The target was a DUF985 domain-containing protein, with the sequence: MSSPRLLRQPASASSRADFLIETLGLSYLPKESGYIGILGRSCHNVTIEQPTVRKPEAAVTPSFPHSSGPLAAQSHNYYMLTSDHPINYLHFLAPDDTHILIEGGPVEYYTFTPPGHPSLSLSNPSLTPSPASGSPSPSTASKAILGRDYVSGQVPIVSIPGGCWKALKLCEGVEYALTANVLAPEFTDERMKIGAGQRFVDMFNGSAEWATEKFLQRLIGDENWTGDF

The starting minibinder had the sequence: MFVKVIDEDGKEYLVDRRKSAAKLPDGSVLILYPRSNGRPAVDEKGRIVYEEMPAYLYDKDGKLIRTFPNVIVIYRR

Here is the predicted structure of the unmutated complex.
């Protein structure tokens, strides 16, 4: 672990986070929190085929309108957590979502996988970030640390499969963490949902030692609490 | 740490990037949602010049009074 040369910034910058916000064109993201900077998307399109058949049991995940239109094959953006906005509040994304640490960190990543999700299939590659452990049993809740302390099991890239909830929490004492996010297919508002309610809490309460009702509510955040669902 | 924002009616706002918000003299607040809508315009070095994003106008009591599907956010020039 060599210390690189100091990251450069003007002496007048009040903090590294403030410098990055101005330099990279980042903006605060309401509801989810953190700072985002849109970079771009693929010029190639894909179409997602979605069956219209009714789900076999009560739906346990957010429903999205059936989309027949093409989507860009991927989109990518900067995302930054800071000590004064240390939580990326819980949300559900239909696309796959890969986060790559650019600088700062570490960050706690919490993934909540609904029952029956394809990533729970036996012997398939897990998109759940757990490279230091062997193939885990399917789980409904997992935690990873995005960071550069590889000796302690941190990883520099975390991938979250589409159709999962996620939340992020900046580690204690960390000033900031800047990431690149790559979504496949592209992010769209109509294929994500911010927040959750009591049904989510009941589903994941006790699914891991850290997954207490209070902590799950903290990851949701008061402004994003949806009540029963 | 402010950016100029132009809504669909041509009205200009000076938005604080740390809050993604501009408080107006009448107490209303324009809030940006900087996700998803459109392709950023970049210069020849790949730096973002401007982009489009949705914005929401709330009155002084916090009631949503208008949704803009696309406002223009200008980072440079």
């Amino acid at each position: 672990m060599s210390s690189p040369r100091l990251l450069r910034q003007p002496a007048s910058a009040s903090s590294r986070a403030d410098f990055l916000i101005e330099t990279l064109g980042l903006s605060y993201l309401p509801k989810e929190s953190g700072y985002i900077g849109i970079l771009g998307r693929s010029c190639h399109n894909v179409t997602i085929e979605q069956p219209t058949v009714r789900k076999p049991e009560a739906a346990v995940t957010p429903s999205f309108p059936h989309s027949s239109g093409p989507l860009a094959a991927q989109s990518h953006n900067y995302y930054m957590l800071t000590s004064d906005h240390p939580i990326n509040y819980l949300h559900f994304l239909a696309p796959d979502d890969t986060h790559i640490l650019i600088e700062g960190g570490p960050v706690e990543y919490y993934t909540f996988t609904p029952p029956g999700h394809p990533s729970l299939s036996l012997s398939n590659p897990s998109l759940t970030p757990s490279p230091a452990s062997g193939s885990p049993s399917p789980s409904t809740a997992s935690k990873a640390i995005l960071g550069r302390d590889y000796v302690s099991g941190q990883v520099p890239i975390v991938s979250i499969p589409g159709g999962c909830w996620k939340a992020l929490k900046l580690c204690e004492g960390v000033e900031y963490a800047l990431t690149a996010n790559v979504l496949a297919p592209e992010f769209t508002d109509e294929r994500m949902k911010i927040g959750a309610g009591q049904r989510f809490v009941d589903m994941f309460n006790g699914s891991a030692e850290w997954a207490t009702e209070k902590f799950l509510q903290r990851l949701i955040g008061d402004e994003n609490w949806t009540g029963d669902f | 740490m402010f950016v100029k924002v132009i809504d669909e009616d041509g009205k200009e706002y000076l938005v604080d990037r740390r809050k993604s918000a501009a408080k107006l003299p009448d107490g209303s607040v324009l809030i940006l949602y900087p996700r998803s809508n459109g392709r950023p315009a970049v210069d020849e070095k790949g730096r973002i010049v401007y982009e489009e994003m949705p914005a929401y106008l709330y009155d002084k009591d916090g009631k949503l009074i208008r949704t803009f599907p696309n406002v223009i956010v200008i980072y440079r020039r």

All structures and outcomes described here were computed predictions, and none was tested experimentally.

The first variant had asparagine in place of Tyr33, a binder loop residue that lay against the target's Leu29 and Pro30 and hydrogen-bonded to its Glu32. The predicted effect was positive, and this became the working design. Asn33 exchanged those contacts for a hydrogen bond to target Asp189, suggesting that a short amide suited this acidic neighbour.

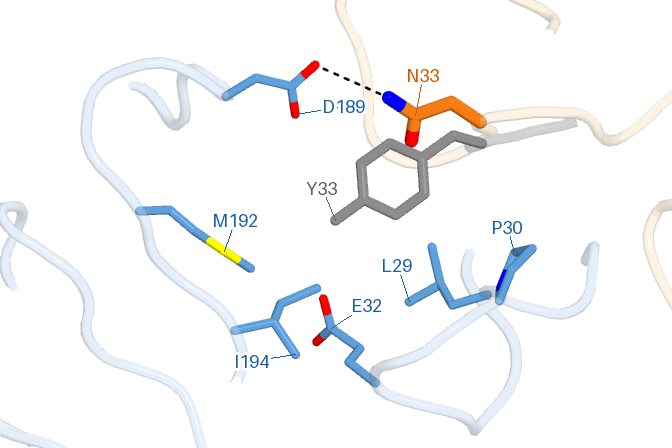
Asparagine (orange) in place of binder Tyr33 (gray), with target residues in blue, including Leu29, Pro30, Glu32 and Asp189. Here and below, any dashes link polar atoms that lie close in one sampled model; only those that persist from model to model count as bonds in the text.

Serine was then tried in place of Asn37, which from the same binder loop only grazed target Arg41 and Phe187. This replacement also had a positive predicted effect and was kept. Ser37 settled against target Ile38, perhaps because a smaller side chain let the loop approach more closely.

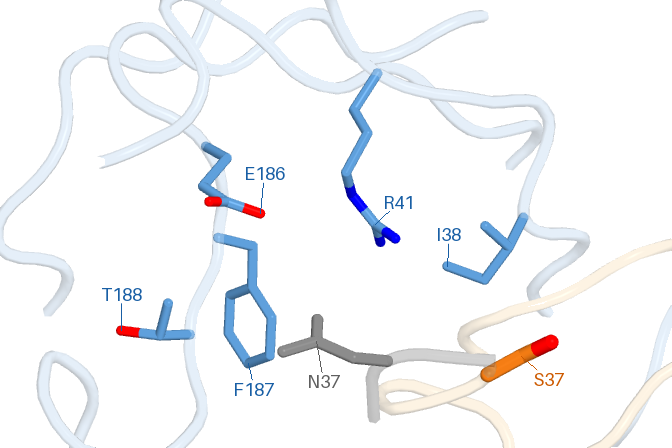
Serine in place of binder Asn37, with target Ile38, Arg41 and Phe187.

The next variant combined leucine in place of Ser20 with histidine in place of Asn33. Ser20, on a binder strand, hydrogen-bonded to the backbone of target Tyr28 and touched target Pro30, while Asn33 bonded to target Asp189. The predicted effect was strongly negative, and both were discarded. The binder could not be placed reliably on the target, and neither replacement could be blamed individually.

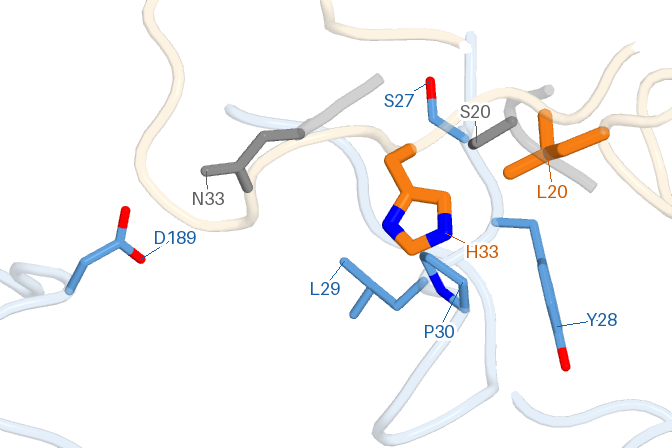
Leucine and histidine in place of binder Ser20 and Asn33, with target Tyr28, Pro30 and Asp189.

Methionine in place of Ile48 altered a binder loop residue that just brushed target Gly25. The predicted effect was neutral, so isoleucine stayed. Met48 made fuller contact with that glycine, but a residue without a side chain probably offered little extra surface to bury.

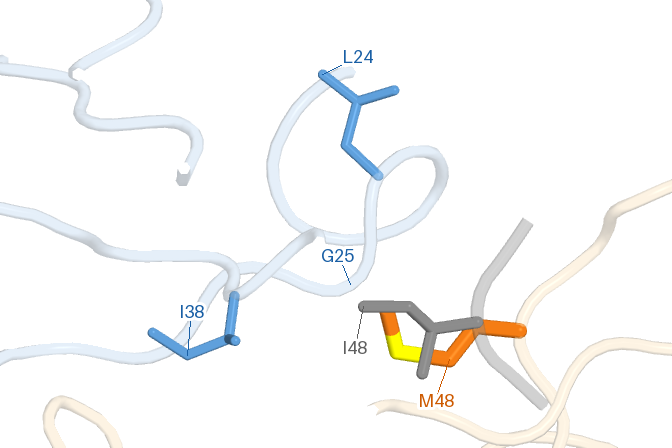
Methionine in place of binder Ile48, with target Leu24, Gly25 and Ile38.

Phenylalanine was tested in place of Ser20, the binder's link to target Tyr28 and Pro30. With a strongly negative predicted effect, it was rejected. No dependable binding arrangement emerged; the ring lacked serine's hydroxyl and may have been too bulky so near the target backbone.

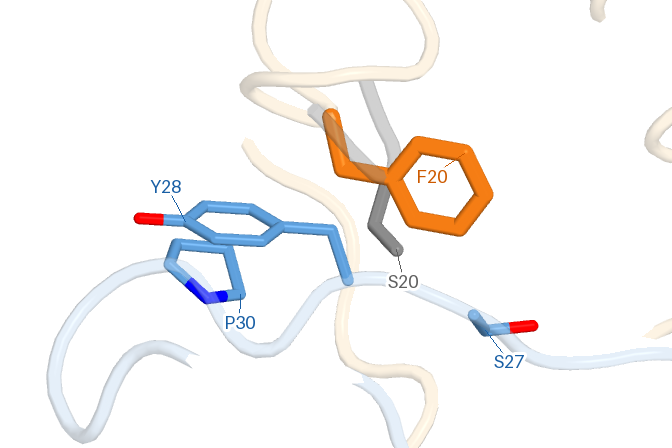
Phenylalanine in place of binder Ser20, with target Ser27, Tyr28 and Pro30.

Another variant carried tryptophan in place of Ser37, which rested on target Ile38. Its predicted effect was negative, and serine was retained. Trp37 reached the target's Ser75, His76, Asn77 and Phe187 as well as Ile38. The broader contact did not explain the result, although accommodating the ring may have displaced the binder.

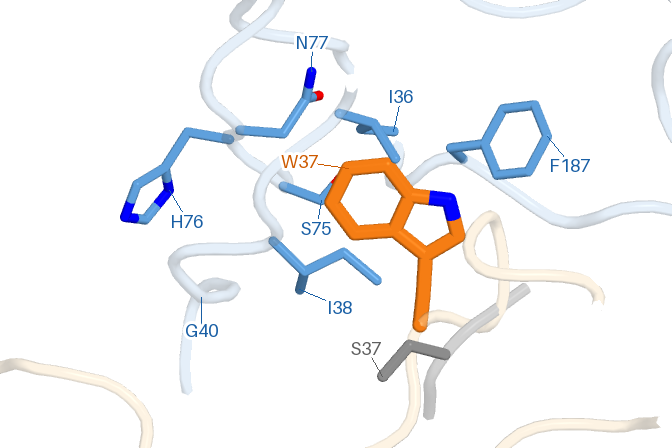
Tryptophan in place of binder Ser37, with the earlier binder overlaid on the new pose and target Ile38, Ser75, His76, Asn77 and Phe187.

Glutamine in place of Ser20 put a longer polar side chain where the binder met target Tyr28 and Pro30. The predicted effect proved strongly negative, leaving the working design unchanged. The binder's position was again uncertain, and polarity alone apparently could not substitute for serine's short reach.

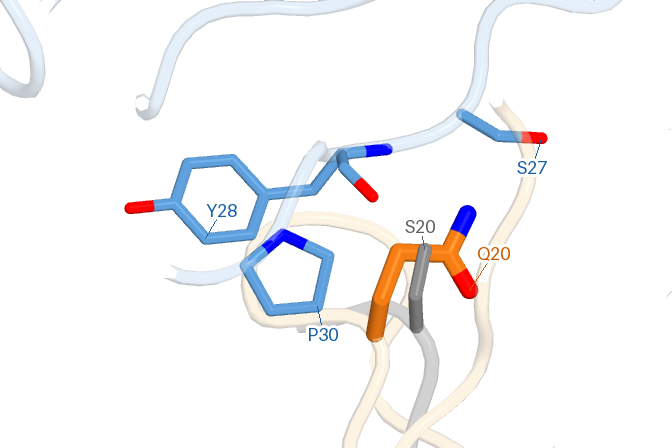
Glutamine in place of binder Ser20, with target Ser27, Tyr28 and Pro30.

Aspartate in place of Glu51 came together with arginine in place of Tyr75. Glu51, on a binder strand, had no lasting contact with the target, and Tyr75, in a loop, skimmed target Gly25 and Ser27. The predicted effect was strongly positive, and both entered the working design. Arg75 hydrogen-bonded to the backbone of Glu22 and Thr23 in a target helix, whereas Asp51 remained unengaged. The binder's Arg17 and Ser37 gained hydrogen bonds to target Gly25 and Arg41, respectively, and its Val42 met target Leu39. Arginine's donors are well suited to carbonyls near a helix end and may have anchored this edge, but neither replacement was tested alone.

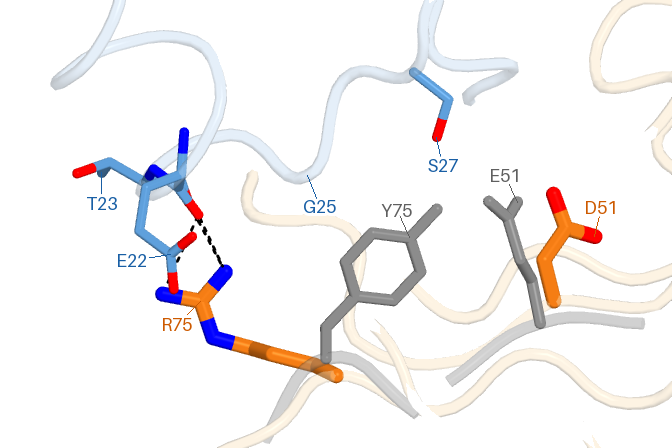
Arginine and aspartate in place of binder Tyr75 and Glu51, with target Glu22, Thr23, Gly25 and Ser27.

Glutamate was next introduced in place of Ser20, which still bonded to target Tyr28 and touched target Pro30. A strongly negative predicted effect ruled it out. Glu20 lay against Tyr28 without the hydrogen bond, and binder Arg17 lost its bond to the backbone of target Leu26. Every replacement tried here was larger than serine, suggesting a tight space suited to a small hydrogen-bond donor.

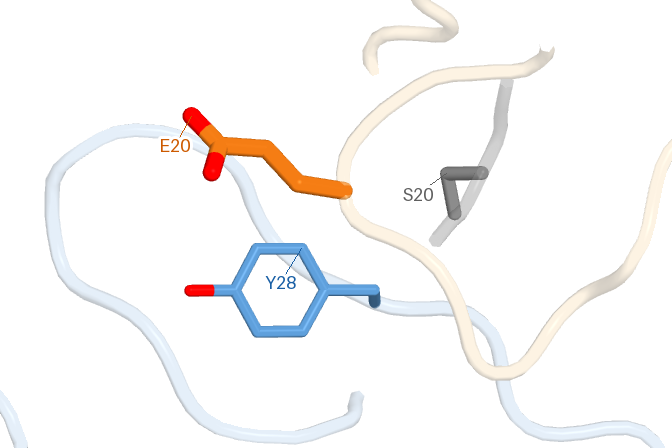
Glutamate in place of binder Ser20, with target Tyr28 and the earlier binder overlaid on the new pose.

Glutamine in place of Ser37 changed a binder residue that now both touched target Ile38 and bonded through its own backbone to target Arg41. The predicted effect was strongly negative, and the variant was dropped. Gln37 kept only the Ile38 contact, while the binder's Pro40, Val42 and Gly46 lost their respective contacts with target Ile38, Leu39 and Tyr78. The longer side chain may have lifted the adjoining loop away.

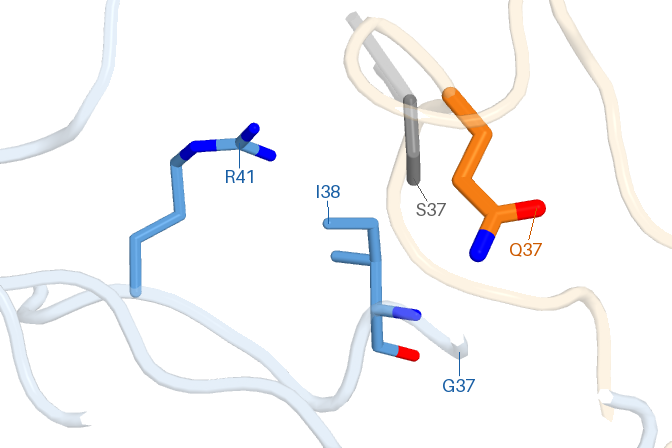
Glutamine in place of binder Ser37, with target Gly37, Ile38 and Arg41.

Aspartate was tried in place of Arg35, a binder loop residue that lay across target Leu29, Ile36 and Phe187 and formed a salt bridge with target Glu32. This charge reversal had a strongly negative predicted effect and was not kept. Asp35 no longer reached Ile36 and brought a negative charge close to Glu32, probably turning attraction into repulsion.

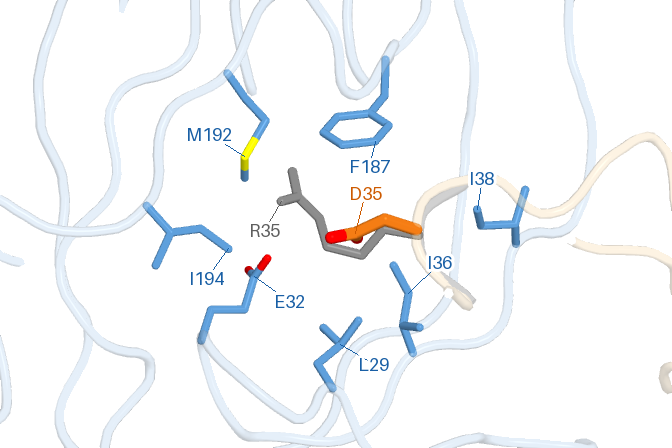
Aspartate in place of binder Arg35, with target Leu29, Glu32, Ile36 and Phe187.

Phenylalanine in place of Arg35 presented an uncharged ring to the same hydrophobic patch and glutamate. Here too the predicted effect was strongly negative, and arginine stayed. Phe35 touched the target's Leu29, Glu32, Ile36 and Phe187 but could form no salt bridge. As with aspartate, binder Met1 parted from target Glu22 and binder Arg17 from target Gly25. The position seemed to need positive charge as well as packing.

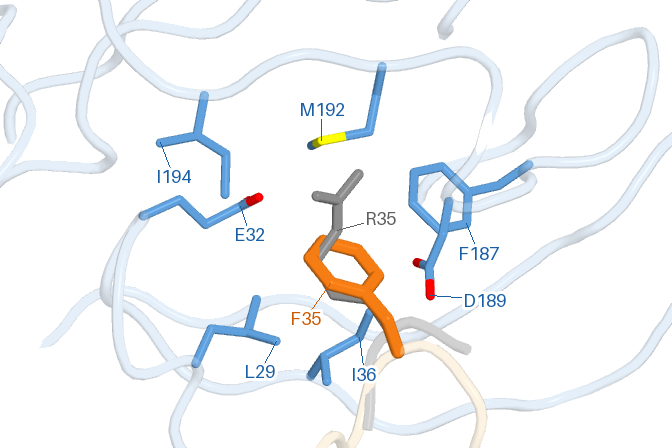
Phenylalanine in place of binder Arg35, with target Leu29, Glu32, Ile36 and Phe187.

A further variant paired glutamate in place of Pro40 with leucine in place of Arg47. Of these binder loop residues, the proline sat on target Ile38 and Leu39 and the arginine on target Thr23. Their joint predicted effect was strongly negative, and neither was adopted. Neither new residue held a consistent contact with the target. A carboxylate was plausibly a poor match for the hydrophobic strand, though its share of the loss could not be separated.

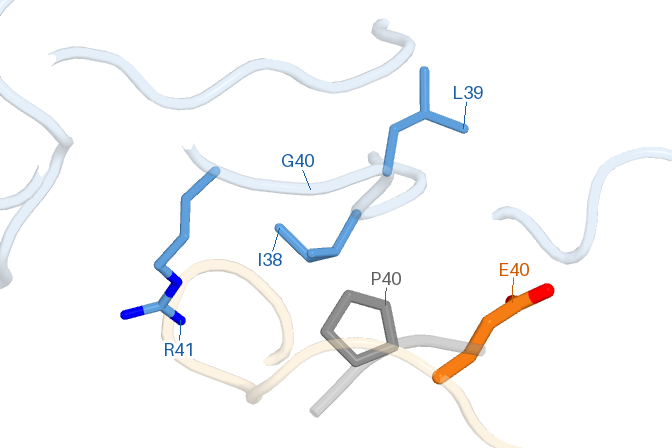
Glutamate in place of binder Pro40, with target Ile38, Leu39, Gly40 and Arg41.

Leucine in place of Pro34 was combined with alanine in place of Arg75. The binder's loop proline nestled against target Ser27, Leu29 and Ile36, and its arginine bonded to the backbone of target Glu22 and Thr23. The predicted effect was strongly negative, so the working design stood. No trustworthy arrangement of the complex was obtained; loss of proline's rigidity, arginine's hydrogen bonds, or both could have been responsible.

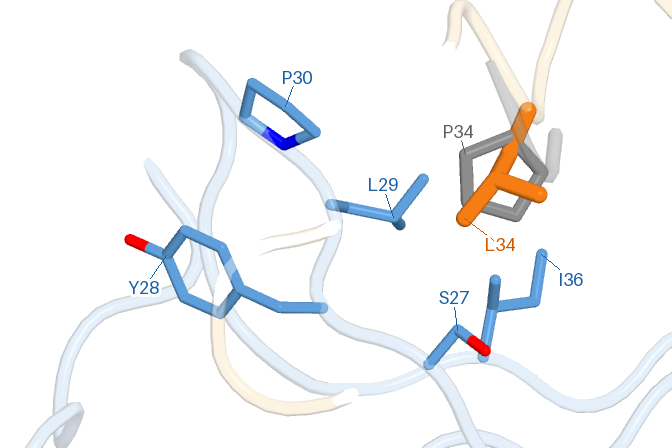
Leucine in place of binder Pro34, with target Ser27, Leu29 and Ile36.

Asparagine in place of Ser37 restored the binder's original residue beside target Ile38 and Arg41. The reversion was strongly negative in its predicted effect and was set aside. Asn37 preserved both contacts, so these did not explain the result, although binder Arg75 shifted a hydrogen bond from target Glu22 to Gly25. Serine's advantage over asparagine, glutamine and tryptophan pointed to a preference for a small residue.

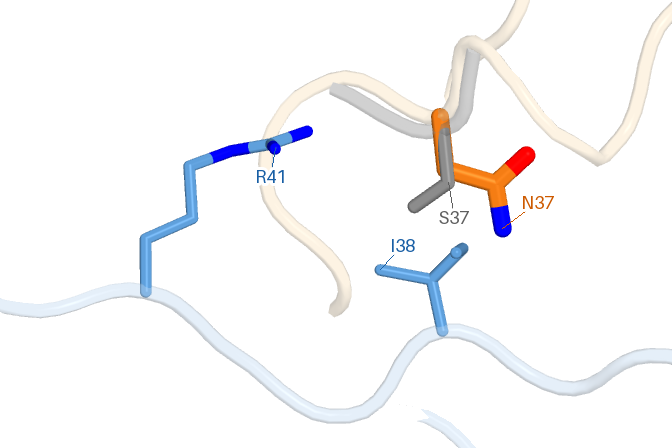
Asparagine in place of binder Ser37, with target Ile38 and Arg41.

Glutamate was tested in place of Ile48, which by now shared a backbone hydrogen bond with target Leu24 and leaned on target Gly37 and Leu39. The predicted effect was strongly negative, and isoleucine remained. Glu48 made no persistent contact, and the binder's Pro40, Val42 and Gly46 also lost contacts. A charge was probably unfavourable against this nonpolar surface, consistent with the earlier tolerance of methionine.

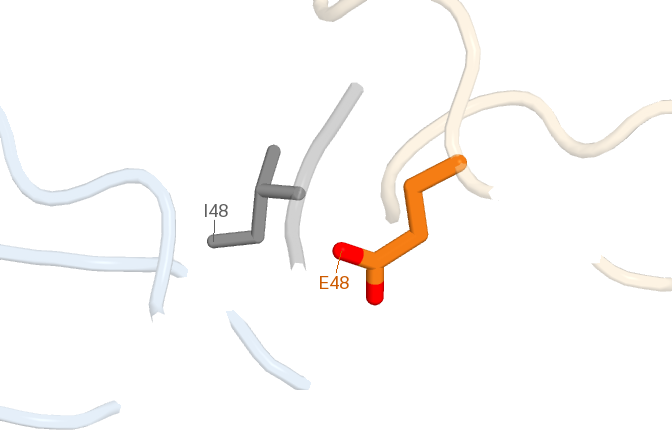
Glutamate in place of binder Ile48, with the earlier binder overlaid on the new pose and no target residue drawn.

Valine in place of Arg18 shortened a binder loop side chain that rested against target Tyr35. Its predicted effect was strongly negative, and it was rejected. Val18 scarcely reached target Tyr28 and Tyr35, and hydrogen bonds from binder Arg17 and Gly46 to target Gly25 and Tyr78, respectively, disappeared. Valine was probably too short to cover the tyrosine ring.

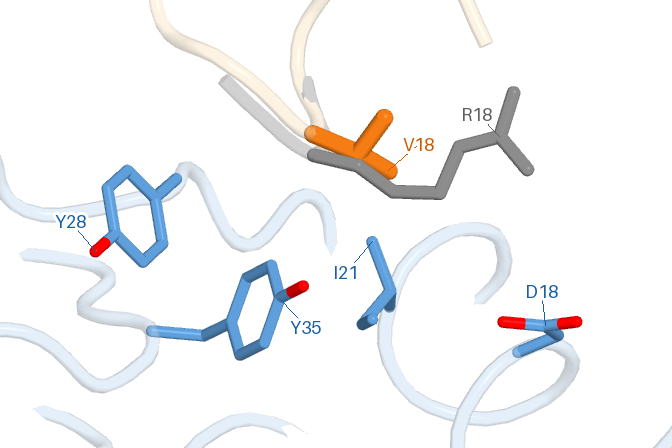
Valine in place of binder Arg18, with target Asp18, Ile21, Tyr28 and Tyr35.

The best design overall carried asparagine in place of Tyr33, serine in place of Asn37, aspartate in place of Glu51 and arginine in place of Tyr75. Relative to the start, their combined predicted effect was strongly positive, and the interface was modelled with confidence. Its sequence was: MFVKVIDEDGKEYLVDRRKSAAKLPDGSVLILNPRSSGRPAVDEKGRIVYDEMPAYLYDKDGKLIRTFPNVIVIRRR

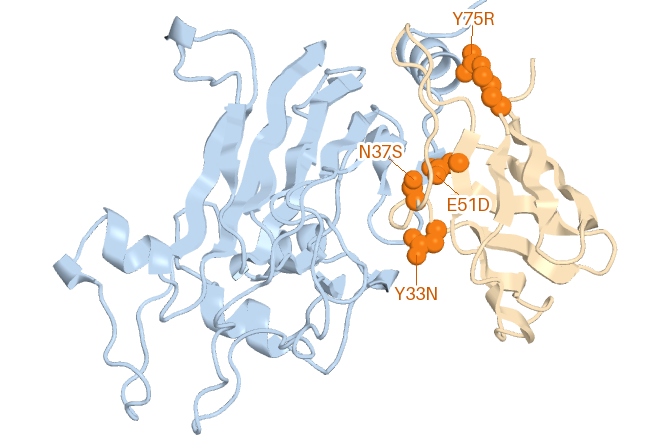
The final complex, with the target in pale blue, the binder in pale orange and the replaced side chains as orange spheres.

The predictions favoured a binder that combined hydrogen bonds to the target backbone, from Arg17, Ser20, Ile48 and Arg75, with cover for the target's hydrophobic Leu29, Ile36, Ile38, Leu39 and Phe187. On the binder, they preferred small serines at positions 20 and 37, a short amide at 33 facing target Asp189, a long positive side chain at 35 beside target Glu32, a long side chain at 18 against target Tyr35, and a hydrophobic one at 48. Support for binder Pro34, Pro40, Arg47 and Arg75 was less direct, because they changed only in paired replacements. The predictions disfavoured larger residues at 20 and 37, even ones that added contacts, along with loss of the charge at 35 and acidic side chains facing Glu32 or the target's nonpolar strand.